# Mutating a nanobody against the bacterial beta sliding clamp

## The starting design

The starting design was a 117-residue nanobody (VHH) modeled against part of the bacterial beta sliding clamp, the ring that holds DNA polymerase on DNA. All structures and binding effects here were computed, not measured.

Target sequence: MKIQGDYFEMVFPRPDYEFPDYRRILPTSFKTILEVNREELLETVNRSLGADKVRLTREDGVLSITGKIGEGNFTHKVNVAGEGEMKATYNPKFLRDALIAMDSELVTIGFVETNSPLQMTPEDGEGEKYLVMPIRDI

Starting nanobody: QVQLVESGGGLVQAGDSLRLSCAASGRTDSIYLMGWFRQAPGKERERVASIGLKSGSTDYADSVKGRFTISRDNAKRTLYLQMNTLKPEDTAVYYCAAIVETPTRYWGQGTQVTVSS

In silico complex, binder last:
Amino acid sequence: MKIQGDYFEMVFPRPDYEFPDYRRILPTSFKTILEVNREELLETVNRSLGADKVRLTREDGVLSITGKIGEGNFTHKVNVAGEGEMKATYNPKFLRDALIAMDSELVTIGFVETNSPLQMTPEDGEGEKYLVMPIRDI
Amino acid sequence: QVQLVESGGGLVQAGDSLRLSCAASGRTDSIYLMGWFRQAPGKERERVASIGLKSGSTDYADSVKGRFTISRDNAKRTLYLQMNTLKPEDTAVYYCAAIVETPTRYWGQGTQVTVSS
């Protein structure tokens, strides 16, 4: 039975860390809101799974996924609708896992800043939220 | 907190034009993205067009590119869909949608468009 309300995945770096109250880490508003086709984004993320990390950048209506496999660099592009800019680094497996957990045609992406969680919600969701923690690279 | 009301649907013949309107009320200053969706009988709902309300960036489904134009009058809080060169395949209930910053999606009640051959 599916529980309606908040649903999300998190990555914690400390294995003995007490599980936090989800409500305290959920954003209440976003500066960047994008709408994207779920299967198109998932297909692009799947092509990126050879990389340990990918950078997502949104400019001029295009979401770019960049990364490195071996010595080779790649850039993949996905059309998105929405407002705001985006730049952050993620584990592509976590992006994939969030996208395959949904059944919707469209996904709404909420983004605040580079080191904050990325939120994805299915277009027809009943309050479901998928959080992907960024990778903090120096 | 946002209400959307569509108008302008009707029965037209193939090749005709039609203009849909969507009046937004409530807390409309929080809207980031608006769009038009449609659903034909027996089919899933599909996105037709969308517009970012701050940038003005637009996106269209391939089936309507070059025929449909989305626009907004910010002063009147109204979203438009100009539909040119209509085809029987465009027959559907057309829905207005808006996404606010939280992000919550709001839907209108829909307006019927019927295109006869």
């Amino acid at each position: 039975m599916k529980i309606q309300g908040d649903y999300f995945e998190m990555v914690f770096p400390r294995p003995d860390y007490e599980f936090p109250d989800y409500r305290r880490i959920l954003p209440t508003s976003f500066k960047t809101i994008l709408e994207v086709n779920r299967e198109e984004l998932l297909e692009t993320v799947n092509r990126s799974l050879g990389a340990d990390k990918v950078r997502l950048t949104r400019e001029d209506g295009v979401l770019s996924i960049t990364g490195k496999i071996g010595e080779g660099n790649f850039t993949h592009k996905v059309n998105v609708a929405g407002e705001g800019e985006m730049k952050a680094t993620y584990n592509p497996k976590f992006l994939r896992d969030a996208l395959i957990a949904m059944d919707s045609e469209l996904v709404t992406i909420g983004f605040v800043e580079t080191n904050s969680p990325l939120q994805m919600t299915p277009e027809d969701g009943e309050g479901e939220k998928y959080l992907v923690m960024p990778i903090r690279d120096i | 907190q946002v209400q959307l009301v569509e108008s302008g649907g009707g029965l037209v013949q193939a090749g005709d034009s039609l203009r849909l309107s969507c009046a937004a009320s409530g807390r409309t200053d929080s809207i980031y993205l608006m769009g038009w969706f449609r659903q034909a009988p027996g089919k899933e709902r599909e996105r037709v067009a969308s517009i970012g309300l701050k940038s003005g960036s637009t996106d269209y489904a391939d089936s309507v590119k070059g025929r449909f134009t989305i626009s907004r009058d910010n002063a009147k809080r109204t979203l438009y869909l100009q539909m040119n060169t209509l085809k029987p395949e465009d027959t559907a209930v057309y829905y207005c949608a808006a996404i606010v910053e939280t992000p919550t999606r709001y839907w209108g009640q829909g307006t019927q468009v019927t295109v006869s051959s």

Numbering runs sequentially along each chain rather than following an antibody scheme, and every mutation is in the nanobody.

The nanobody lay across several target strands and a neighboring loop. In CDR1, Y32 hydrogen-bonded to the backbone of target F30, and L33 rested against target E35, A81 and G82. The backbone of CDR2 residues L53, K54 and S55 hydrogen-bonded to target E83. In CDR3, E101 paired its backbone with that of target F30, P103 lay against target F30 and T108, and R105 formed a salt bridge with target E35. Framework residues F37 and R47 covered target L106. This design was the first baseline.

## Step 1: D59Y and R105K

In CDR2, D59 only grazed target A81, while R105 in CDR3 was paired with target E35. With both mutated, predicted binding was greatly improved, and the variant became the baseline.

Y59 settled against target A81, and K105 formed salt bridges with both target E35 and E123. Framework arginines joined in, R45 pairing with target D124 and R47 with target E35. An aromatic ring probably suits a small nonpolar residue better than a carboxylate does, and removing a negative charge may help on this acidic surface. The two contributions could not be separated.

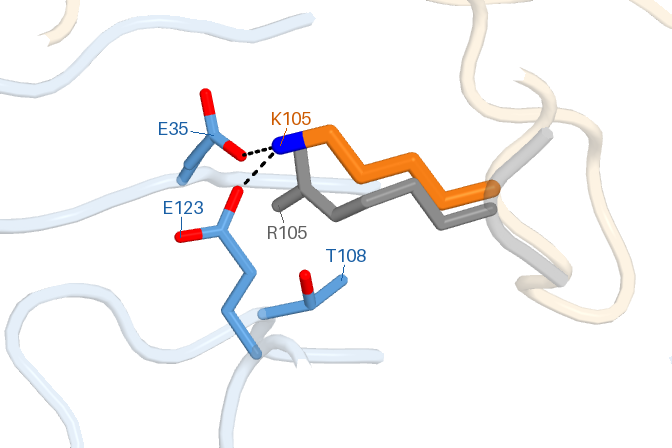
R105K beside target E35, T108 and E123, with the old side chain gray, the new one orange and target residues blue. Only one of the repeated predictions is pictured each time, with dashes for its possible hydrogen bonds; the text counts only contacts that most of the models share.

## Step 2: L33M and E101L

L33 in CDR1 covered target A81 and G82; E101 in CDR3 touched target S29 and shared a backbone hydrogen bond with target F30. The double mutant was predicted to bind far more weakly and was dropped.

It could not be placed reliably on the target. Flexible methionine may have fitted less snugly than leucine, but either mutation could have been responsible.

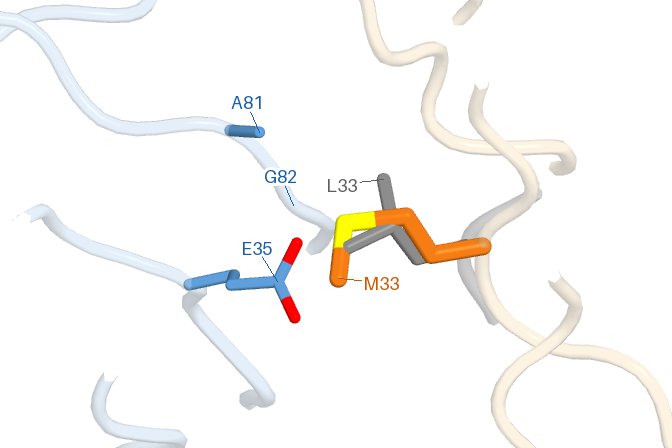
L33M with target E35, A81 and G82.

## Step 3: T102S and K105R

Both mutations were in CDR3, where T102 skimmed target T28, S29 and F30, and K105 bridged target E35 and E123. Computed binding went down sharply, so the baseline stood.

S102 made no lasting contact. R105 kept the salt bridge to target E35 but not to E123, which paired with the nanobody's R45 as R45 left target D124. The backbone bond from E101 to target F30 also disappeared. Arginine's broader head may have rearranged the charge network, although the serine could equally have loosened the loop.

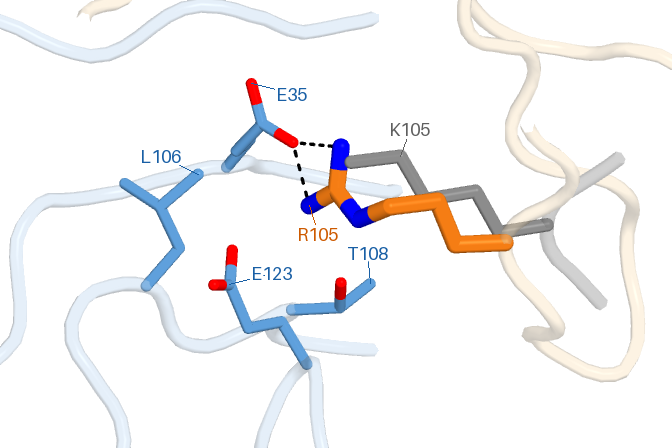
K105R with target E35, L106, T108 and E123.

## Step 4: V100W and P103L

In CDR3, V100 scarcely reached target I33, whereas P103 lay against target F30, I33 and T108. Predicted binding was essentially unchanged, and the baseline was retained.

W100 remained marginal despite its size. L103 kept the proline's partners and added target G110 and Q119. The extra contact brought no net gain, perhaps because the loop also lost proline's rigidity.

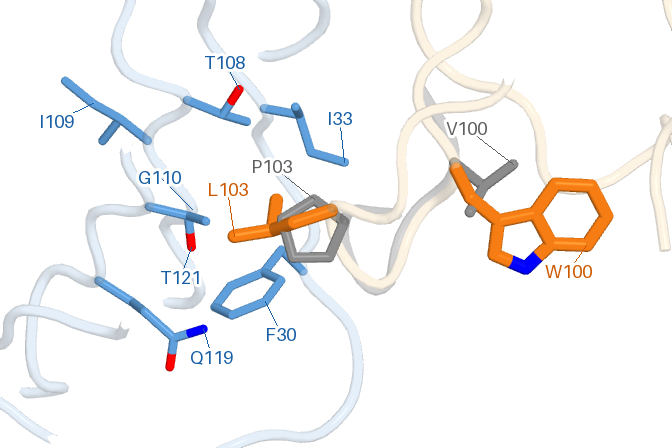
P103L and V100W near target F30, I33, T108, G110 and Q119.

## Step 5: K105Y

K105, the CDR3 partner of target E35 and E123, was replaced by tyrosine. The variant was a much poorer predicted binder and was not kept.

No dependable binding arrangement emerged. Tyrosine cannot form salt bridges, so this single mutation suggested that the site between the glutamates needs a positive charge.

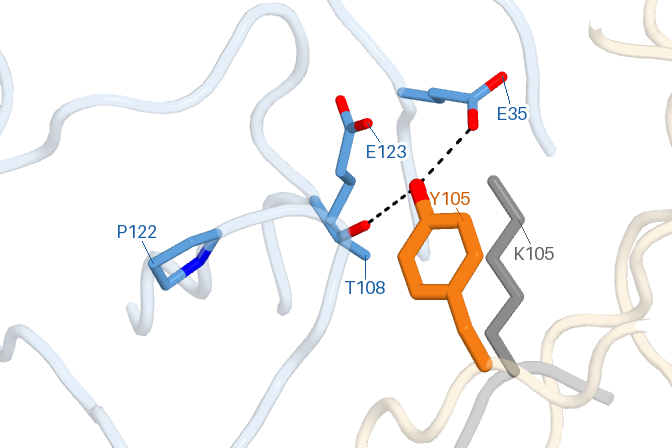
K105Y with target E35, T108 and E123.

## Step 6: T102I

T102 in CDR3 had only faint contact with the target loop from T28 to F30. With isoleucine there, predicted binding was reduced, and the baseline stayed.

I102 pressed against target F30, but E101 lost both target S29 and its backbone bond to F30, and P103 lost target I33. The larger, nonpolar side chain apparently gained its own contact by displacing its neighbors.

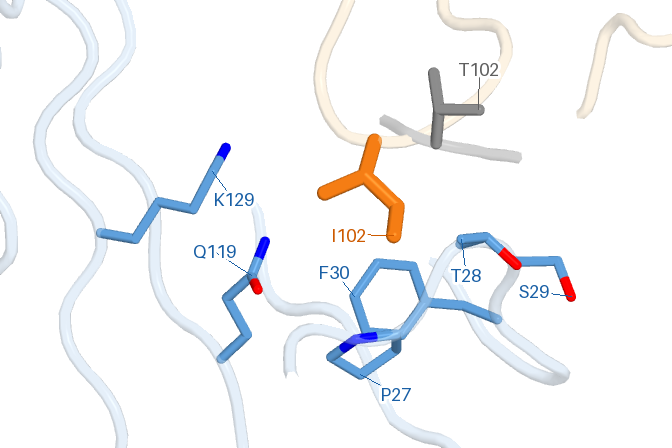
T102I with target T28, S29 and F30.

## Step 7: G52T

G52 in CDR2 lay just within reach of target G82 and E83, immediately before the residues that held E83. The threonine variant was predicted to bind far worse and was discarded.

Its position on the target was uncertain. Glycine takes little room and permits unusual backbone angles, so a branched side chain may have distorted the turn.

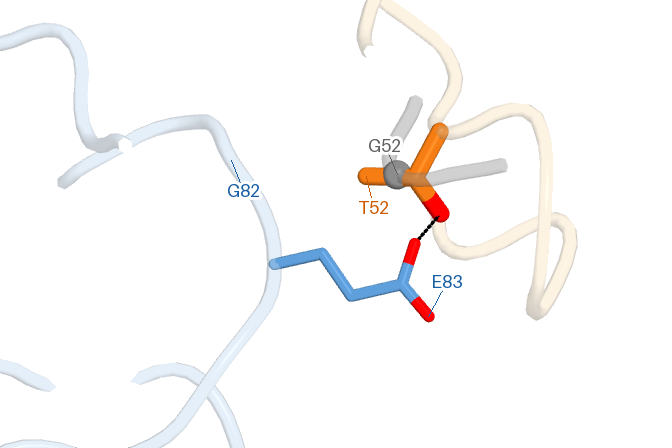
G52T with target G82 and E83.

## Step 8: K54P

K54 in CDR2 lay against target E83 and hydrogen-bonded to it through the backbone. Computed binding went down with proline, leaving the baseline in place.

P54 still touched target E83, but the hydrogen bond was gone, as was the salt bridge between R45 and target D124. Proline has no amide hydrogen to donate, which probably explains the local loss; it also removed a positive charge beside a glutamate.

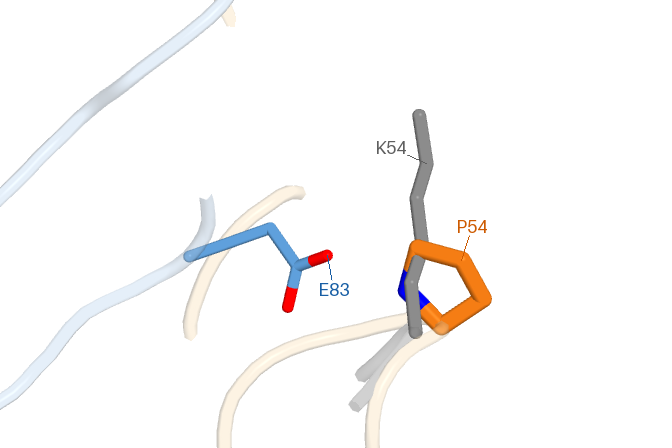
K54P with target E83.

## Step 9: Y32T

Y32 in CDR1 contacted target K31, I33 and E83 and hydrogen-bonded to the backbone of target F30. The threonine variant was a better predicted binder and became the baseline.

T32 retained only the contact with target E83, so the contacts did not explain the gain. Possibly the bulky ring had been accommodated at some cost to the surrounding fit.

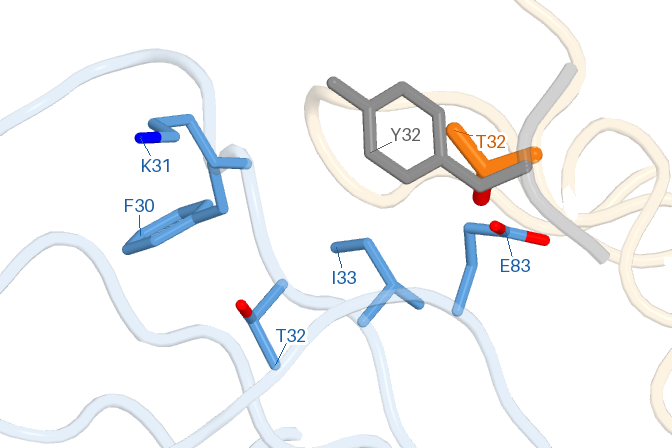
Y32T with target F30, K31, I33 and E83.

## Step 10: G52V and P103A

G52 in CDR2 brushed target G82 and E83, and P103 in CDR3 rested on target F30, I33 and T108. Predicted binding was greatly reduced, and neither mutation was kept.

V52 made closer contact with target G82 and E83, but L53 and K54 lost their backbone bonds to E83, and L33 lost target A81. A103 reached only target F30. Both changes may have contributed, with the disturbed CDR2 echoing the result of G52T.

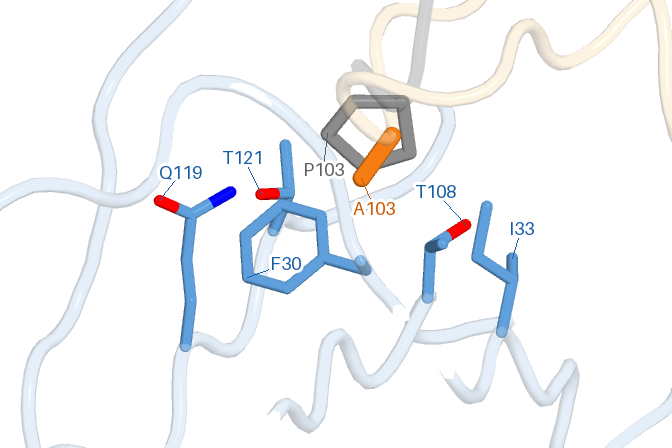
P103A with target F30, I33 and T108.

## Step 11: L33P and L53A

L33 in CDR1 sat on target A81 and G82, and L53 in CDR2 held target E83 through its backbone. This pair was predicted to bind much more weakly and was set aside.

The model gave no trustworthy placement. Alanine can still donate a backbone hydrogen bond, whereas proline both shortens the side chain and constrains the backbone, making L33P the likelier, though unproven, cause.

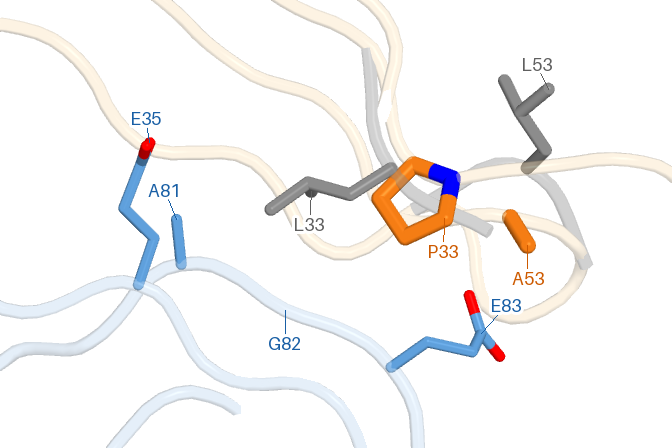
L33P and L53A laid onto the baseline's pose, with target E35, A81, G82 and E83.

## Step 12: L33I

Here L33, over target A81 and G82, was exchanged for its isomer. The variant was predicted to bind worse, so leucine stayed.

The new isoleucine touched target I33 and G82 but no longer A81. Since size and hydrophobicity hardly changed, shape probably mattered: leucine branches farther from the backbone, which may let it cover A81.

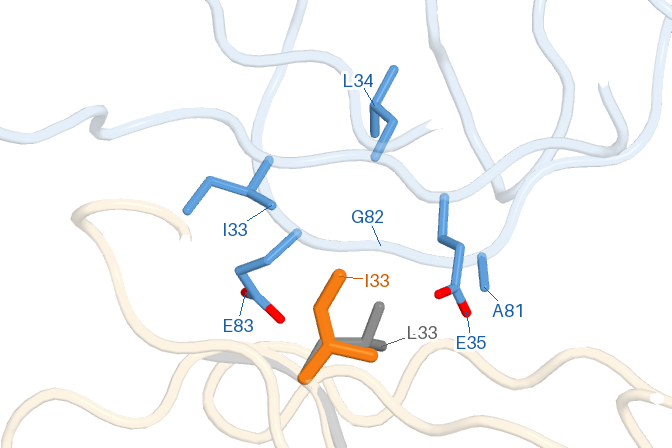
L33I with target I33, A81 and G82.

## Step 13: L33P and K105R

These mutations replaced the CDR1 leucine over target A81 and G82 and the CDR3 lysine between target E35 and E123. Computed binding went down steeply, and the baseline was unaltered.

No convincing complex was obtained. Each mutation had already appeared in a poorer predicted binder, but neither was ever tested alone, so the blame could not be divided.

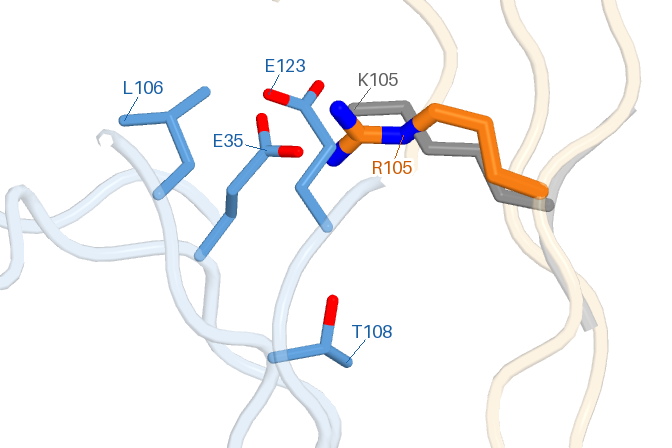
K105R laid onto the baseline's pose, with target E35, L106, T108 and E123.

## Step 14: I99V and E101F

In CDR3, I99 touched target T108, and E101 met target S29 and the backbone of F30. The result was a poorer predicted binder, which was not carried forward.

V99 fell short of firm contact with target T108, while F101 kept the glutamate's interactions, including the backbone bond. Shortening residue 99 may have left a gap, though an exposed phenylalanine could also have been costly.

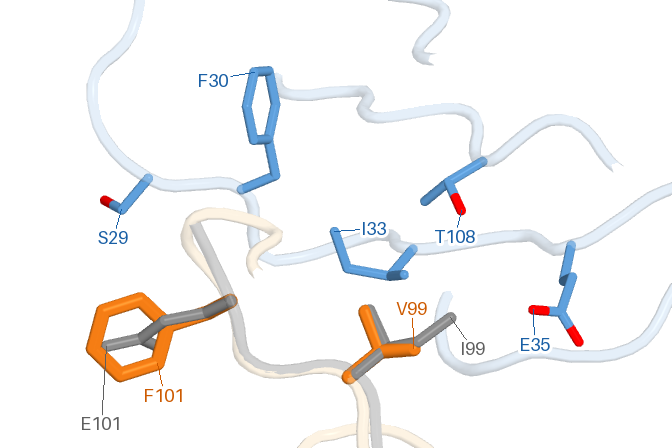
E101F and I99V with target S29, F30, I33 and T108.

## Step 15: L33D

The CDR1 leucine against target A81 and G82 was changed to aspartate. Predicted binding was severely reduced, and the baseline held.

The variant had no well-defined position on the target. Aspartate would put a negative charge on a nonpolar patch flanked by target E35 and E83, probably adding repulsion to the lost packing.

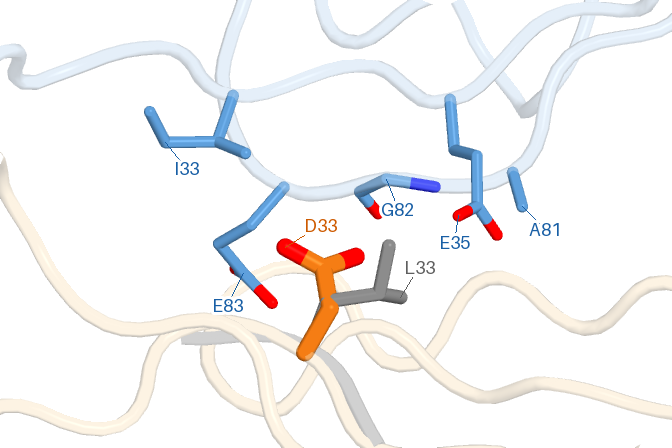
L33D laid onto the baseline's pose, with target E35, A81, G82 and E83.

## Step 16: S50R and T102V

Both original residues made only glancing contacts, S50 in CDR2 with target E35 and A81, and T102 in CDR3 with target T28, S29 and F30. The variant was predicted to bind far worse and was dropped.

Its placement was unreliable. Arginine might have complemented target E35 but may have been too large for the space, and valine, like isoleucine earlier, removed the hydroxyl at position 102. Neither effect was isolated.

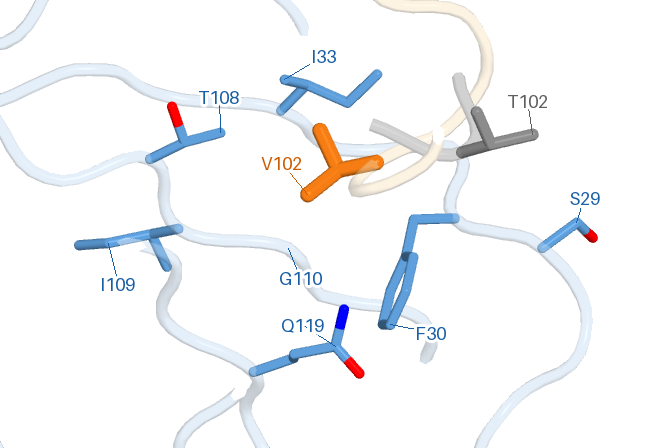
T102V with target S29, F30, I33 and T108.

## Step 17: T32L and L53V

T32 in CDR1 touched target E83, and L53 in CDR2 hydrogen-bonded to the same residue through its backbone. The double mutant was predicted to bind more tightly and became the baseline.

L32 kept target E83 and reached target I33, while V53 preserved the backbone bond; P103 lost contact with target F30. Leucine may have restored nonpolar packing without tyrosine's bulk, but valine's share of the gain was unknown.

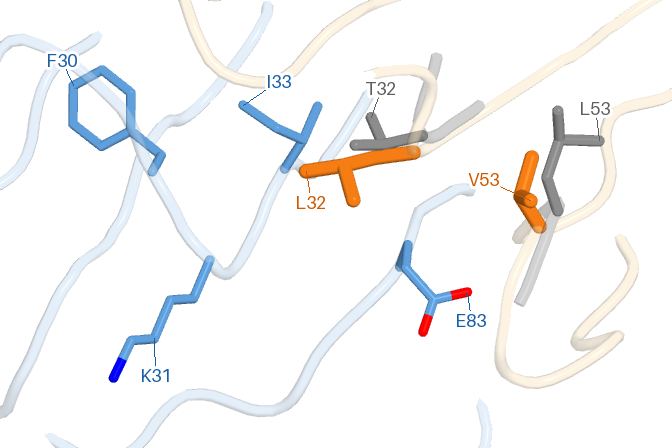
T32L and L53V with target F30, K31, I33 and E83.

## Step 18: Y59L

Y59 in CDR2 rested against target A81. With leucine in its place, computed binding went down markedly, and tyrosine was retained.

The nanobody shifted, bringing L59 against target E35, V36 and L106. L33 lost target G82, F37 lost target L106, and R45 lost its salt bridge to target D124, while framework E46 approached the like-charged target E105. The tyrosine ring therefore seemed to help set the orientation of the whole domain.

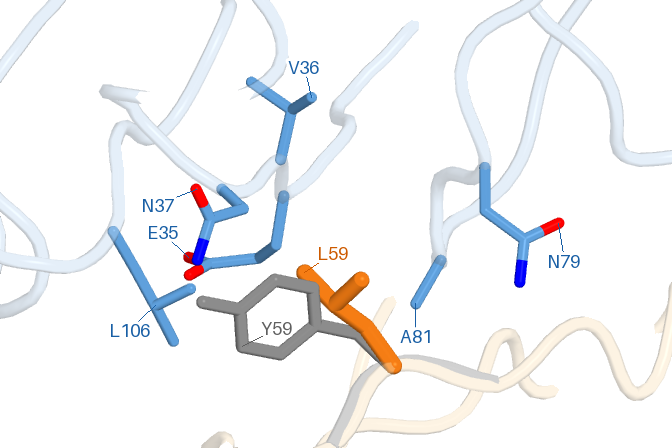
Y59L, with the baseline laid onto the new pose, near target E35, V36, A81 and L106.

## The final design

The best design came from step 17 and differed from the start by Y32L, L53V, D59Y and R105K. It was a far better predicted binder, with a confidently modeled interface, although framework E44 lay near the like-charged target E105.

Final nanobody: QVQLVESGGGLVQAGDSLRLSCAASGRTDSILLMGWFRQAPGKERERVASIGVKSGSTYYADSVKGRFTISRDNAKRTLYLQMNTLKPEDTAVYYCAAIVETPTKYWGQGTQVTVSS

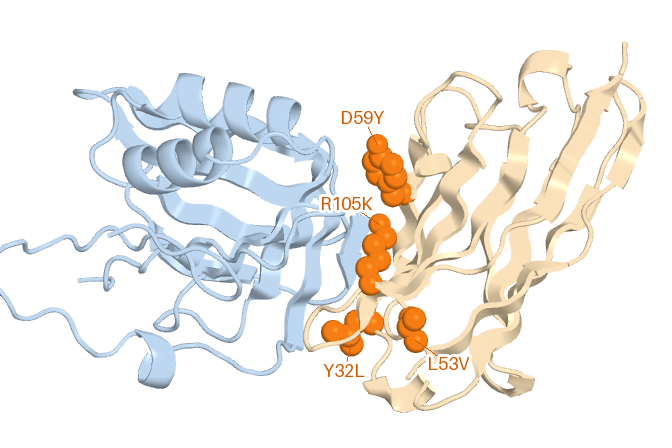
The final complex, with the target pale blue, the nanobody pale orange and the side chains that differ from the start as orange spheres.

## What the predictions favor

The predictions favor positive charge facing target E35, E123 and D124, supplied by the nanobody's K105, R47 and R45. Lysine was preferred at 105, where tyrosine and both arginine-bearing variants fared worse.

They also favor well-shaped nonpolar contacts: L33 over target A81 and G82, Y59 on target A81, and F37 on target L106. Near target I33 and T108, the best design used I99, P103 and a residue smaller than tyrosine at 32.

Backbone hydrogen bonds complete the modeled interface, from nanobody residues 53 to 55 to target E83 and from residue 101 to target F30. Glycine at 52 and threonine at 102 appear to protect them. The changes to avoid are branched side chains at 52, proline at 54, any of the tested replacements for L33 or Y59, and added bulk that gains a contact by pushing these backbone bonds apart.